A tyrosine on a loop of the target, a DUF6998 domain-containing protein from Exiguobacterium, lies against two helices of a 78-residue minibinder.

Target sequence: MEDMIDRLKRMEDGDLVRLYGAWYEEMKTRGIVRTRNIVGEVGEYYAVETYRDNPSFPDLEISRVSMKHFDATSQDGRRYSVKTVTSTSTGVFYGLNAPGEEKEEEHLFDHLILVRLNKDYTLAGVYEMDWSTFLELKSWHSRMGAWKVSVNKNVLSRCVRVDILEGHHGVN

Starting binder: MEDLEDYINSDKFTAPHQVDRFLRKNRSEYLKAFGDSFKDEAHKILKEFADQFDNYTAEDFKEFKEEMLKLYRKFKSQ

Folding the sequences together gives this model.
């Protein structure tokens, strides 16, 4: 055990995240765990790192004000919700009107960041959409009683890739 | 003031995020009665439930309801 702890202390951040994924899948296969409490924080780590490494996007600061509808902000005050996806959809969003409500939707965040992970928790992609696109693409999760985003090719085609350093317009 | 316990025990309460919408509809009354602390604690319970489960069982939902009611009763007794 102590030798393993020393190895962990020397691992690069990305390899440490990958080890968590492999460990989690083995424990899940064995029925030892069924919850993924840490996964959202891993997604936020990837988001912050990806935005920092792309000069076309602002640096993000993780919000420590809990129970807000966003998880990060940029220096110019834009608000970001960050959702980590290990399956085919996001978790649900708070503060939105139910289907059929006539009240105007409160503007809860400016951008949604989708952090897609592979099964081994390596990064598959980081995608951004604006608020109006989110409102169009959200779908109802009846069992939770709230909205989610189904993460499929159509939805991802509506996003901008953040983890690609060259712009899709050929900007160099 | 609409009573959260009556709502949670009613036939209309079928999904966990109905708590979020209930508290939003009754915001001023609950703020006056309990301050921001109740809303914050209730949302923490809801978030922990929602973040932990891709698919919850009936027993998980029952435990969620019990935890929410314990919180509500605590604030009412103060």
């Amino acid at each position: 055990m102590e030798d393993m702890i020393d190895r962990l202390k020397r691992m690069e951040d990305g390899d440490l995240v990958r080890l968590y994924g492999a460990w989690y899948e083995e424990m899940k296969t064995r029925g030892i765990v069924r919850t993924r409490n840490i996964v959202g924080e891993v997604g936020e780590y990837y988001a912050v790192e990806t935005y920092r490494d792309n000069p076309s996007f602002p640096d993000l600061e993780i919000s420590r004000v809990s129970m807000k509808h966003f998880d990060a902000t940029s220096q110019d005050g834009r608000r970001y919700s960050v959702k980590t996806v290990t399956s085919t959809s996001t978790g649900v969003f708070y503060g939105l009107n139910a289907p059929g409500e006539e009240k105007e939707e409160e503007h809860l965040f400016d951008h949604l960041i989708l952090v897609r992970l592979n099964k081994d928790y390596t990064l598959a992609g980081v995608y951004e959409m604006d608020w109006s696109t989110f409102l169009e693409l959200k779908s109802w999760h009846s069992r939770m009683g709230a909205w989610k985003v189904s993460v499929n090719k159509n939805v991802l085609s509506r996003c901008v890739r953040v983890d690609i350093l060259e712009g899709h317009h050929g900007v160099n | 003031m609409e009573d959260l316990e009556d709502y949670i025990n009613s036939d209309k309460f079928t999904a966990p995020h109905q708590v979020d919408r209930f508290l939003r509809k009754n915001r001023s009354e609950y703020l006056k009665a309990f301050g921001d602390s109740f809303k914050d604690e209730a949302h923490k319970i809801l978030k922990e439930f929602a973040d932990q489960f891709d698919n919850y069982t009936a027993e998980d939902f029952k435990e969620f309801k019990e935890e929410m009611l314990k919180l509500y009763r605590k604030f009412k007794s103060q």

That tyrosine is Y94, and at the start it meets binder H17 and D20 in helix 2, and L46 and K47 in helix 3. Another target loop presents R143 and M144. Each mutant below is made from the incumbent, the best design so far, and compared with it. All structures and changes in binding come from a computer model's assessment of predicted interfaces, not from measurement.

## Mutant 1

What does L46->P do in the binder's helix 3?

Result: The mutant is predicted to bind far worse. Binder L46 rests against target Y94, and with proline the model finds no reliable placement for the binder. Proline lacks a backbone amide hydrogen, so it probably disturbs the helix as well as removing a hydrophobic contact.

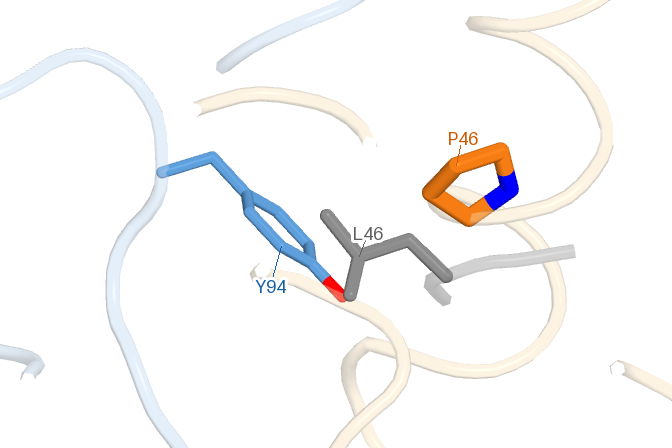
L46->P beside target Y94, with the old side chain in gray, the new one in orange and the target in blue. The close-ups each come from a single predicted structure, whose polar contacts are dashed; only those that persist from model to model count as bonds in the text.

## Mutant 2

How does the binder respond to F53->A, which removes a ring from a loop?

Result: The modelled interface improves, and this mutant becomes the incumbent. Binder F53 lies against target R34, whereas A53 hydrogen-bonds through its backbone to target H141. Elsewhere, binder K39 reaches target M67, binder A50 forms a backbone hydrogen bond with target V92, and binder D54 bonds to target S87. Hydrogen bonds are lost from binder H17 to the target's M144 backbone, from N55 to target R143, and from Y56 to that arginine's backbone. The smaller residue may let the loop settle into a better overall fit.

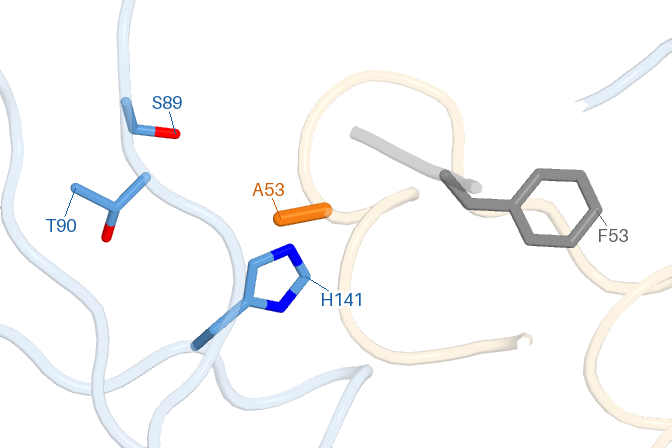
F53->A near target S89, T90 and H141, with the old binder laid onto the new pose.

## Mutant 3

What follows from R21->H in the binder's helix 2?

Result: Predicted binding is greatly reduced. Binder R21 touches target A98 and hydrogen-bonds to the backbone of target G145, while the mutant has no dependable docking. Histidine is shorter and usually neutral, so it may be unable to make that bond.

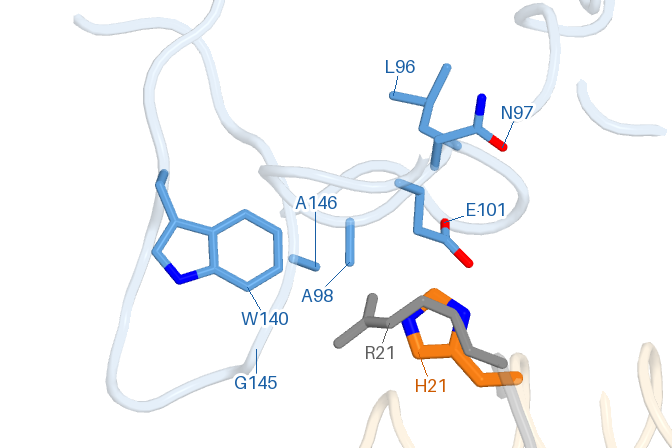
R21->H among target residues including A98, W140 and G145.

## Mutant 4

What happens when K47->D reverses a charge in the binder's helix 3?

Result: Predicted binding is essentially unchanged, and K47 stays. Both residues hydrogen-bond through their backbone to target Y94. Aspartate trades lysine's packing against that tyrosine for another hydrogen bond, and binder H43 also settles against the ring. However, binder A50 loses its bond to target V92, and binder E63 its salt bridge to target R34. The gains and losses plausibly cancel.

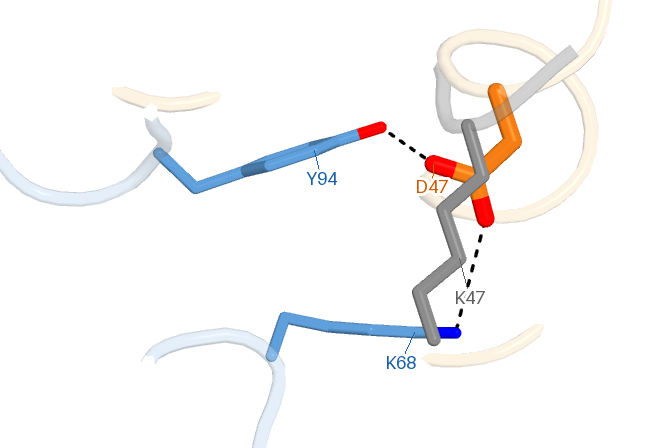
K47->D with target K68 and Y94.

## Mutant 5

How does Y56->D, an acid in place of an aromatic loop residue, affect the binder?

Result: The modelled interface deteriorates sharply. Binder Y56 lies against target R143 and M144, and its backbone hydrogen-bonds to R143. With aspartate, no trustworthy complex emerges. A negative charge near the arginine apparently cannot replace the ring's broad packing surface.

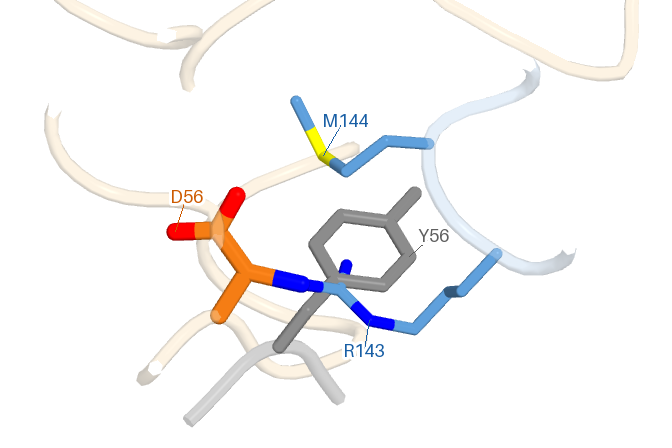
Y56->D beside target R143 and M144.

## Mutant 6

D60->E lengthens an acid in the binder's helix 4. What is the effect?

Result: This mutant is predicted to bind much worse. Binder D60 forms a salt bridge with target R34, but the glutamate version cannot be placed with confidence. Since the charge is the same, reach or local geometry may matter, though the contacts do not explain so large a loss.

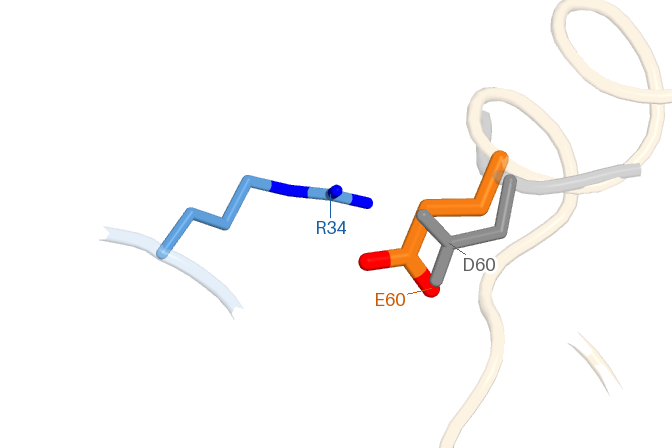
D60->E near target R34, with the mutant laid onto the earlier design's pose.

## Mutant 7

What does A15->V change in the binder loop before helix 2?

Result: Predicted binding is reduced. Binder A15 touches target M144, and valine extends that contact to R143 and G145, while binder K39 parts from target M67. The branched side chain may nudge the binder out of position, so touching more of the target need not help.

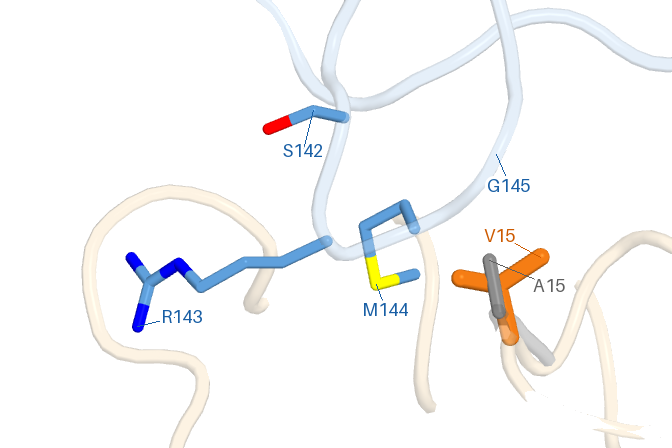
A15->V alongside target S142, R143, M144 and G145.

## Mutant 8

How does the binder fare with a neutral amide in its loop, Y56->Q?

Result: Predicted binding falls steeply. The contacts of binder Y56 with target R143 and M144 give way to an uncertain arrangement. Because glutamine and aspartate both fare badly, the missing ring is a likelier cause than charge alone.

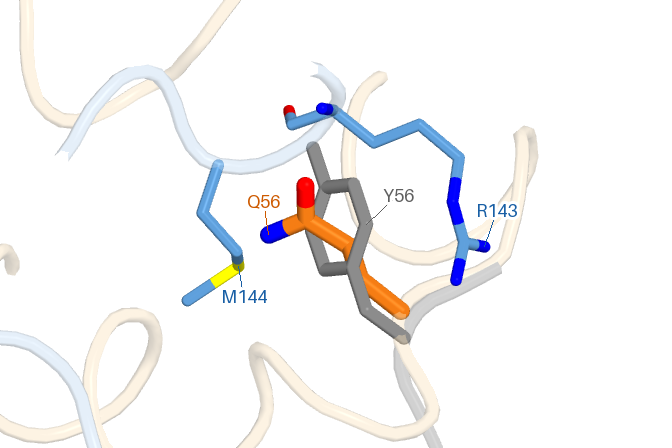
Y56->Q near target R143 and M144, with the mutant superimposed on the earlier design's pose.

## Mutant 9

What comes of making a helix 3 position in the binder hydrophobic, with K39->I?

Result: The modelled interface is about as good as before, and the incumbent stands. Binder K39 leans on target M67, whereas isoleucine makes no consistent contact with the target. This suggests that the methionine contact contributes little.

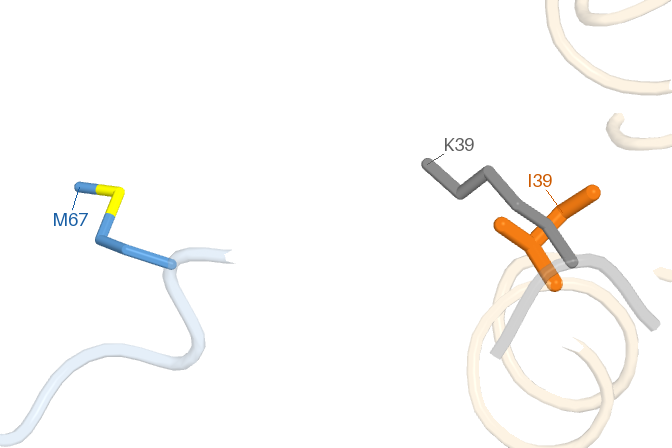
K39->I with target M67.

## Mutant 10

What is the effect of adding bulk to the binder's helix 3 with A50->L?

Result: The mutant is predicted to bind far worse. Binder A50 sits against target Y94, close enough to target V92 for their backbones to hydrogen-bond. Leucine leaves the model without a convincing bound position, probably because it cannot fit where the chains approach so closely.

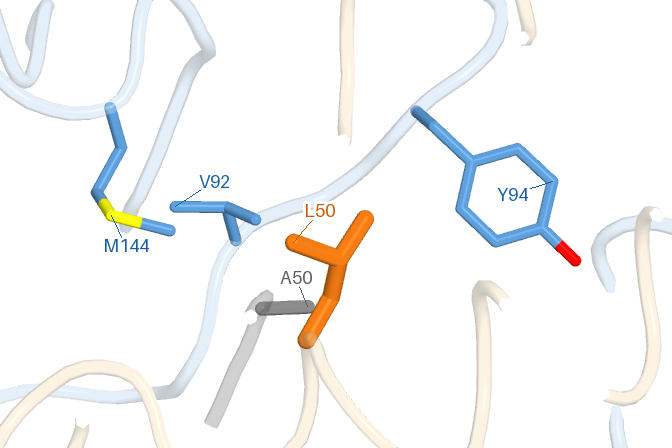
A50->L among target V92, Y94 and M144.

## Mutant 11

How does P16->E play out at the start of the binder's helix 2?

Result: The modelled interface deteriorates severely. Binder P16 nestles against target M144, and the glutamate mutant has no well-defined docking. Proline suits the start of a helix and offers a compact nonpolar surface, whereas a flexible, charged side chain is likely a poor partner for methionine.

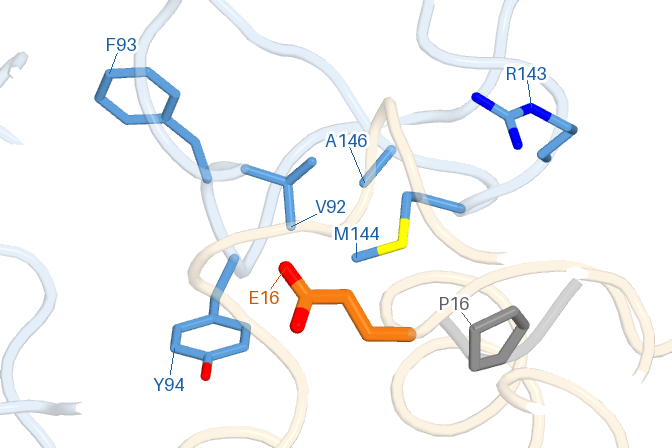
P16->E near target residues including V92, Y94 and M144, with the mutant laid onto the earlier design's pose.

## Mutant 12

What does a larger ring, H43->W, do in the binder's helix 3?

Result: The design is predicted to bind worse. Binder H43 only grazes target Y94, while tryptophan presses against both M67 and Y94 of the target. The added contacts do not explain the decline, although the bulky ring may be awkward to accommodate.

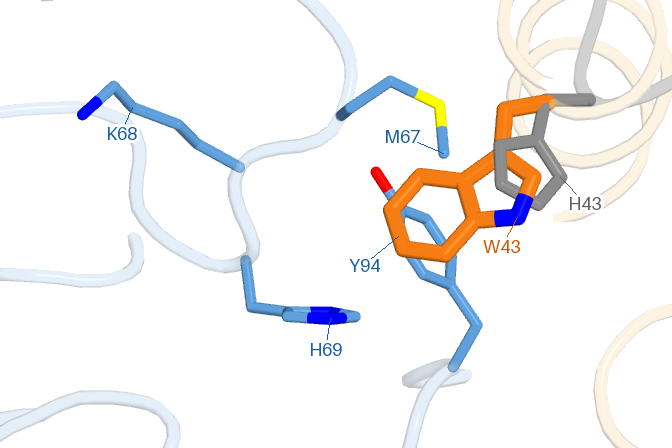
H43->W with target M67, K68, H69 and Y94.

## Mutant 13

What if R21->L puts a nonpolar residue in the binder's helix 2?

Result: There is a large drop in predicted binding, and no reliable complex is found. Leucine might supply some of binder R21's packing against target A98, but its side chain cannot hydrogen-bond to the target's G145 backbone. Together with the histidine mutant, this points to a need for arginine's length and polar tip.

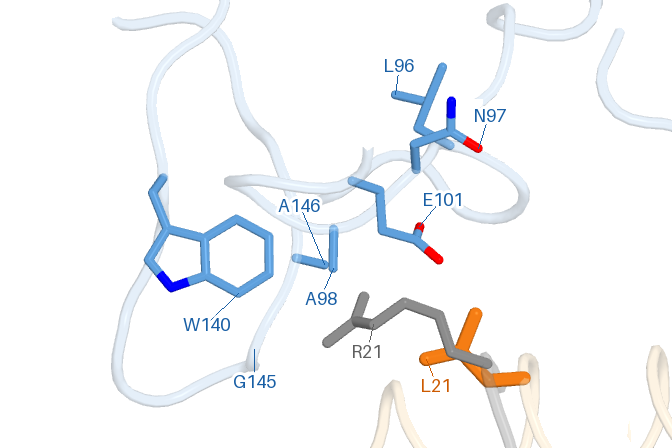
R21->L near target residues including A98, E101 and G145.

## Mutant 14

What happens when Y56->F removes a hydroxyl from the binder's loop?

Result: Predicted binding is improved, making F53->A + Y56->F the incumbent. Like tyrosine, binder F56 lies against target R143 and M144 and bonds to R143 through its backbone. Binder K39 loses touch with target M67, and binder A50 loses its backbone bond to target V92. Set beside aspartate and glutamine, this suggests that the ring is what matters, though the contacts do not show why dropping the hydroxyl helps.

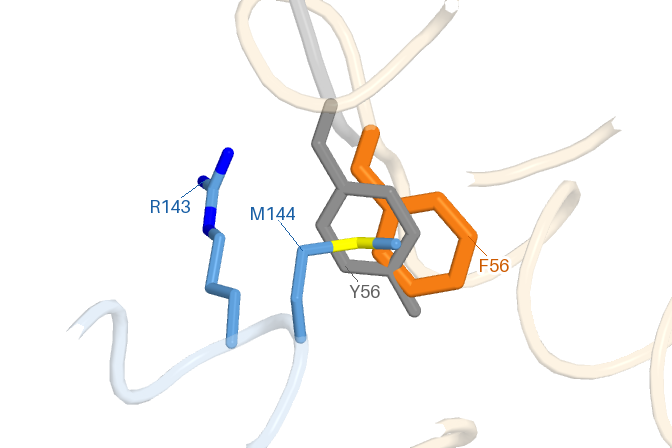
Y56->F beside target R143 and M144.

## Mutant 15

How does R21->L behave now that the binder carries F56?

Result: Again the mutant is predicted to bind far worse. In this incumbent, R21 still meets target A98 and the G145 backbone, and leucine still leaves the binder's placement unresolved. The improvement at position 56 does not appear to relieve the dependence on arginine.

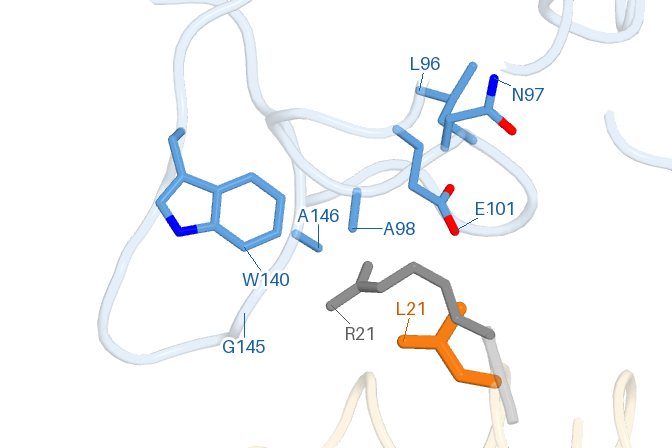
R21->L with target residues including A98, W140 and G145.

## Mutant 16

What does the charge reversal K39->E do in the binder's helix 3?

Result: The modelled interface improves, and the mutation joins the incumbent. Binder K39 has no stable target partner at this stage, but E39 lies against target K68 and forms a salt bridge with it. Binder H43 also gains contact with K68 and a backbone hydrogen bond to target Y94, and binder H17 regains its bond to the target's M144 backbone. Since isoleucine made little difference earlier, the benefit probably comes from the complementary charge.

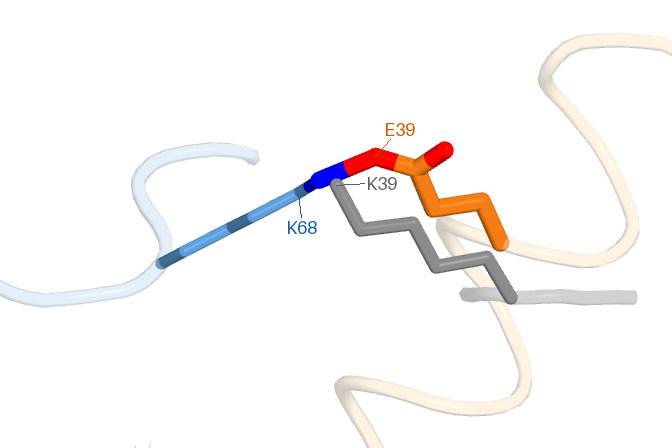
K39->E with target K68.

## Mutant 17

How does H43->W fare with E39 one helical turn away in the binder?

Result: Predicted binding is greatly reduced, and H43 stays. Binder H43 now contacts target K68 and Y94, hydrogen-bonding to the tyrosine through both backbone and side chain. Tryptophan touches target S66, K68 and Y94 but makes neither bond. Binder F56 gains contact with target R143, while binder H17 loses a bond to the target's M144 backbone. The penalty may be larger than before because histidine now has more to lose.

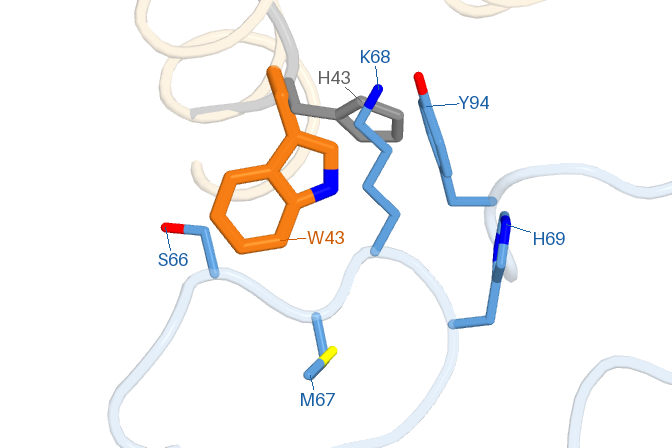
H43->W among target S66, M67, K68, H69 and Y94.

## What the target favors

The best design overall carries K39->E + F53->A + Y56->F. It is predicted to bind far better than the start, and its interface is modelled with confidence.

Final binder: MEDLEDYINSDKFTAPHQVDRFLRKNRSEYLKAFGDSFEDEAHKILKEFADQADNFTAEDFKEFKEEMLKLYRKFKSQ

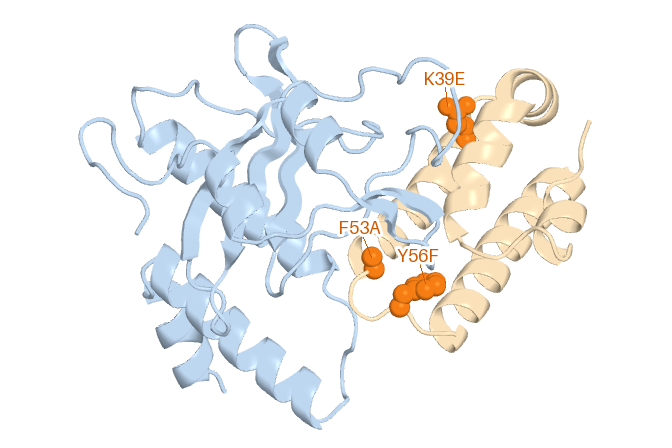
The whole final complex, with the target in pale blue, the binder in pale orange and the side chains that differ from the start as orange spheres.

The predictions favor a binder that surrounds target Y94, here with H17, D20, H43, L46, K47 and A50. Histidine is preferred to tryptophan at 43, leucine to proline at 46, and alanine to leucine at 50, while 47 tolerates either lysine or aspartate. H17 and D20 are never mutated, so their importance is inferred from contacts alone.

Around target R143 and M144, the model prefers compact nonpolar residues at binder positions 15, 16 and 53, and an aromatic ring at 56, with phenylalanine the best of those tried. Among charged binder residues, it favors arginine at 21 to reach the target's G145 backbone, glutamate at 39 opposite target K68, and aspartate at 60 opposite target R34.

The predictions argue against adding bulk at binder positions 15, 43 or 50, placing proline at 46 or an acid at 16, shortening R21, lengthening D60, or exchanging the ring at 56 for a smaller polar side chain.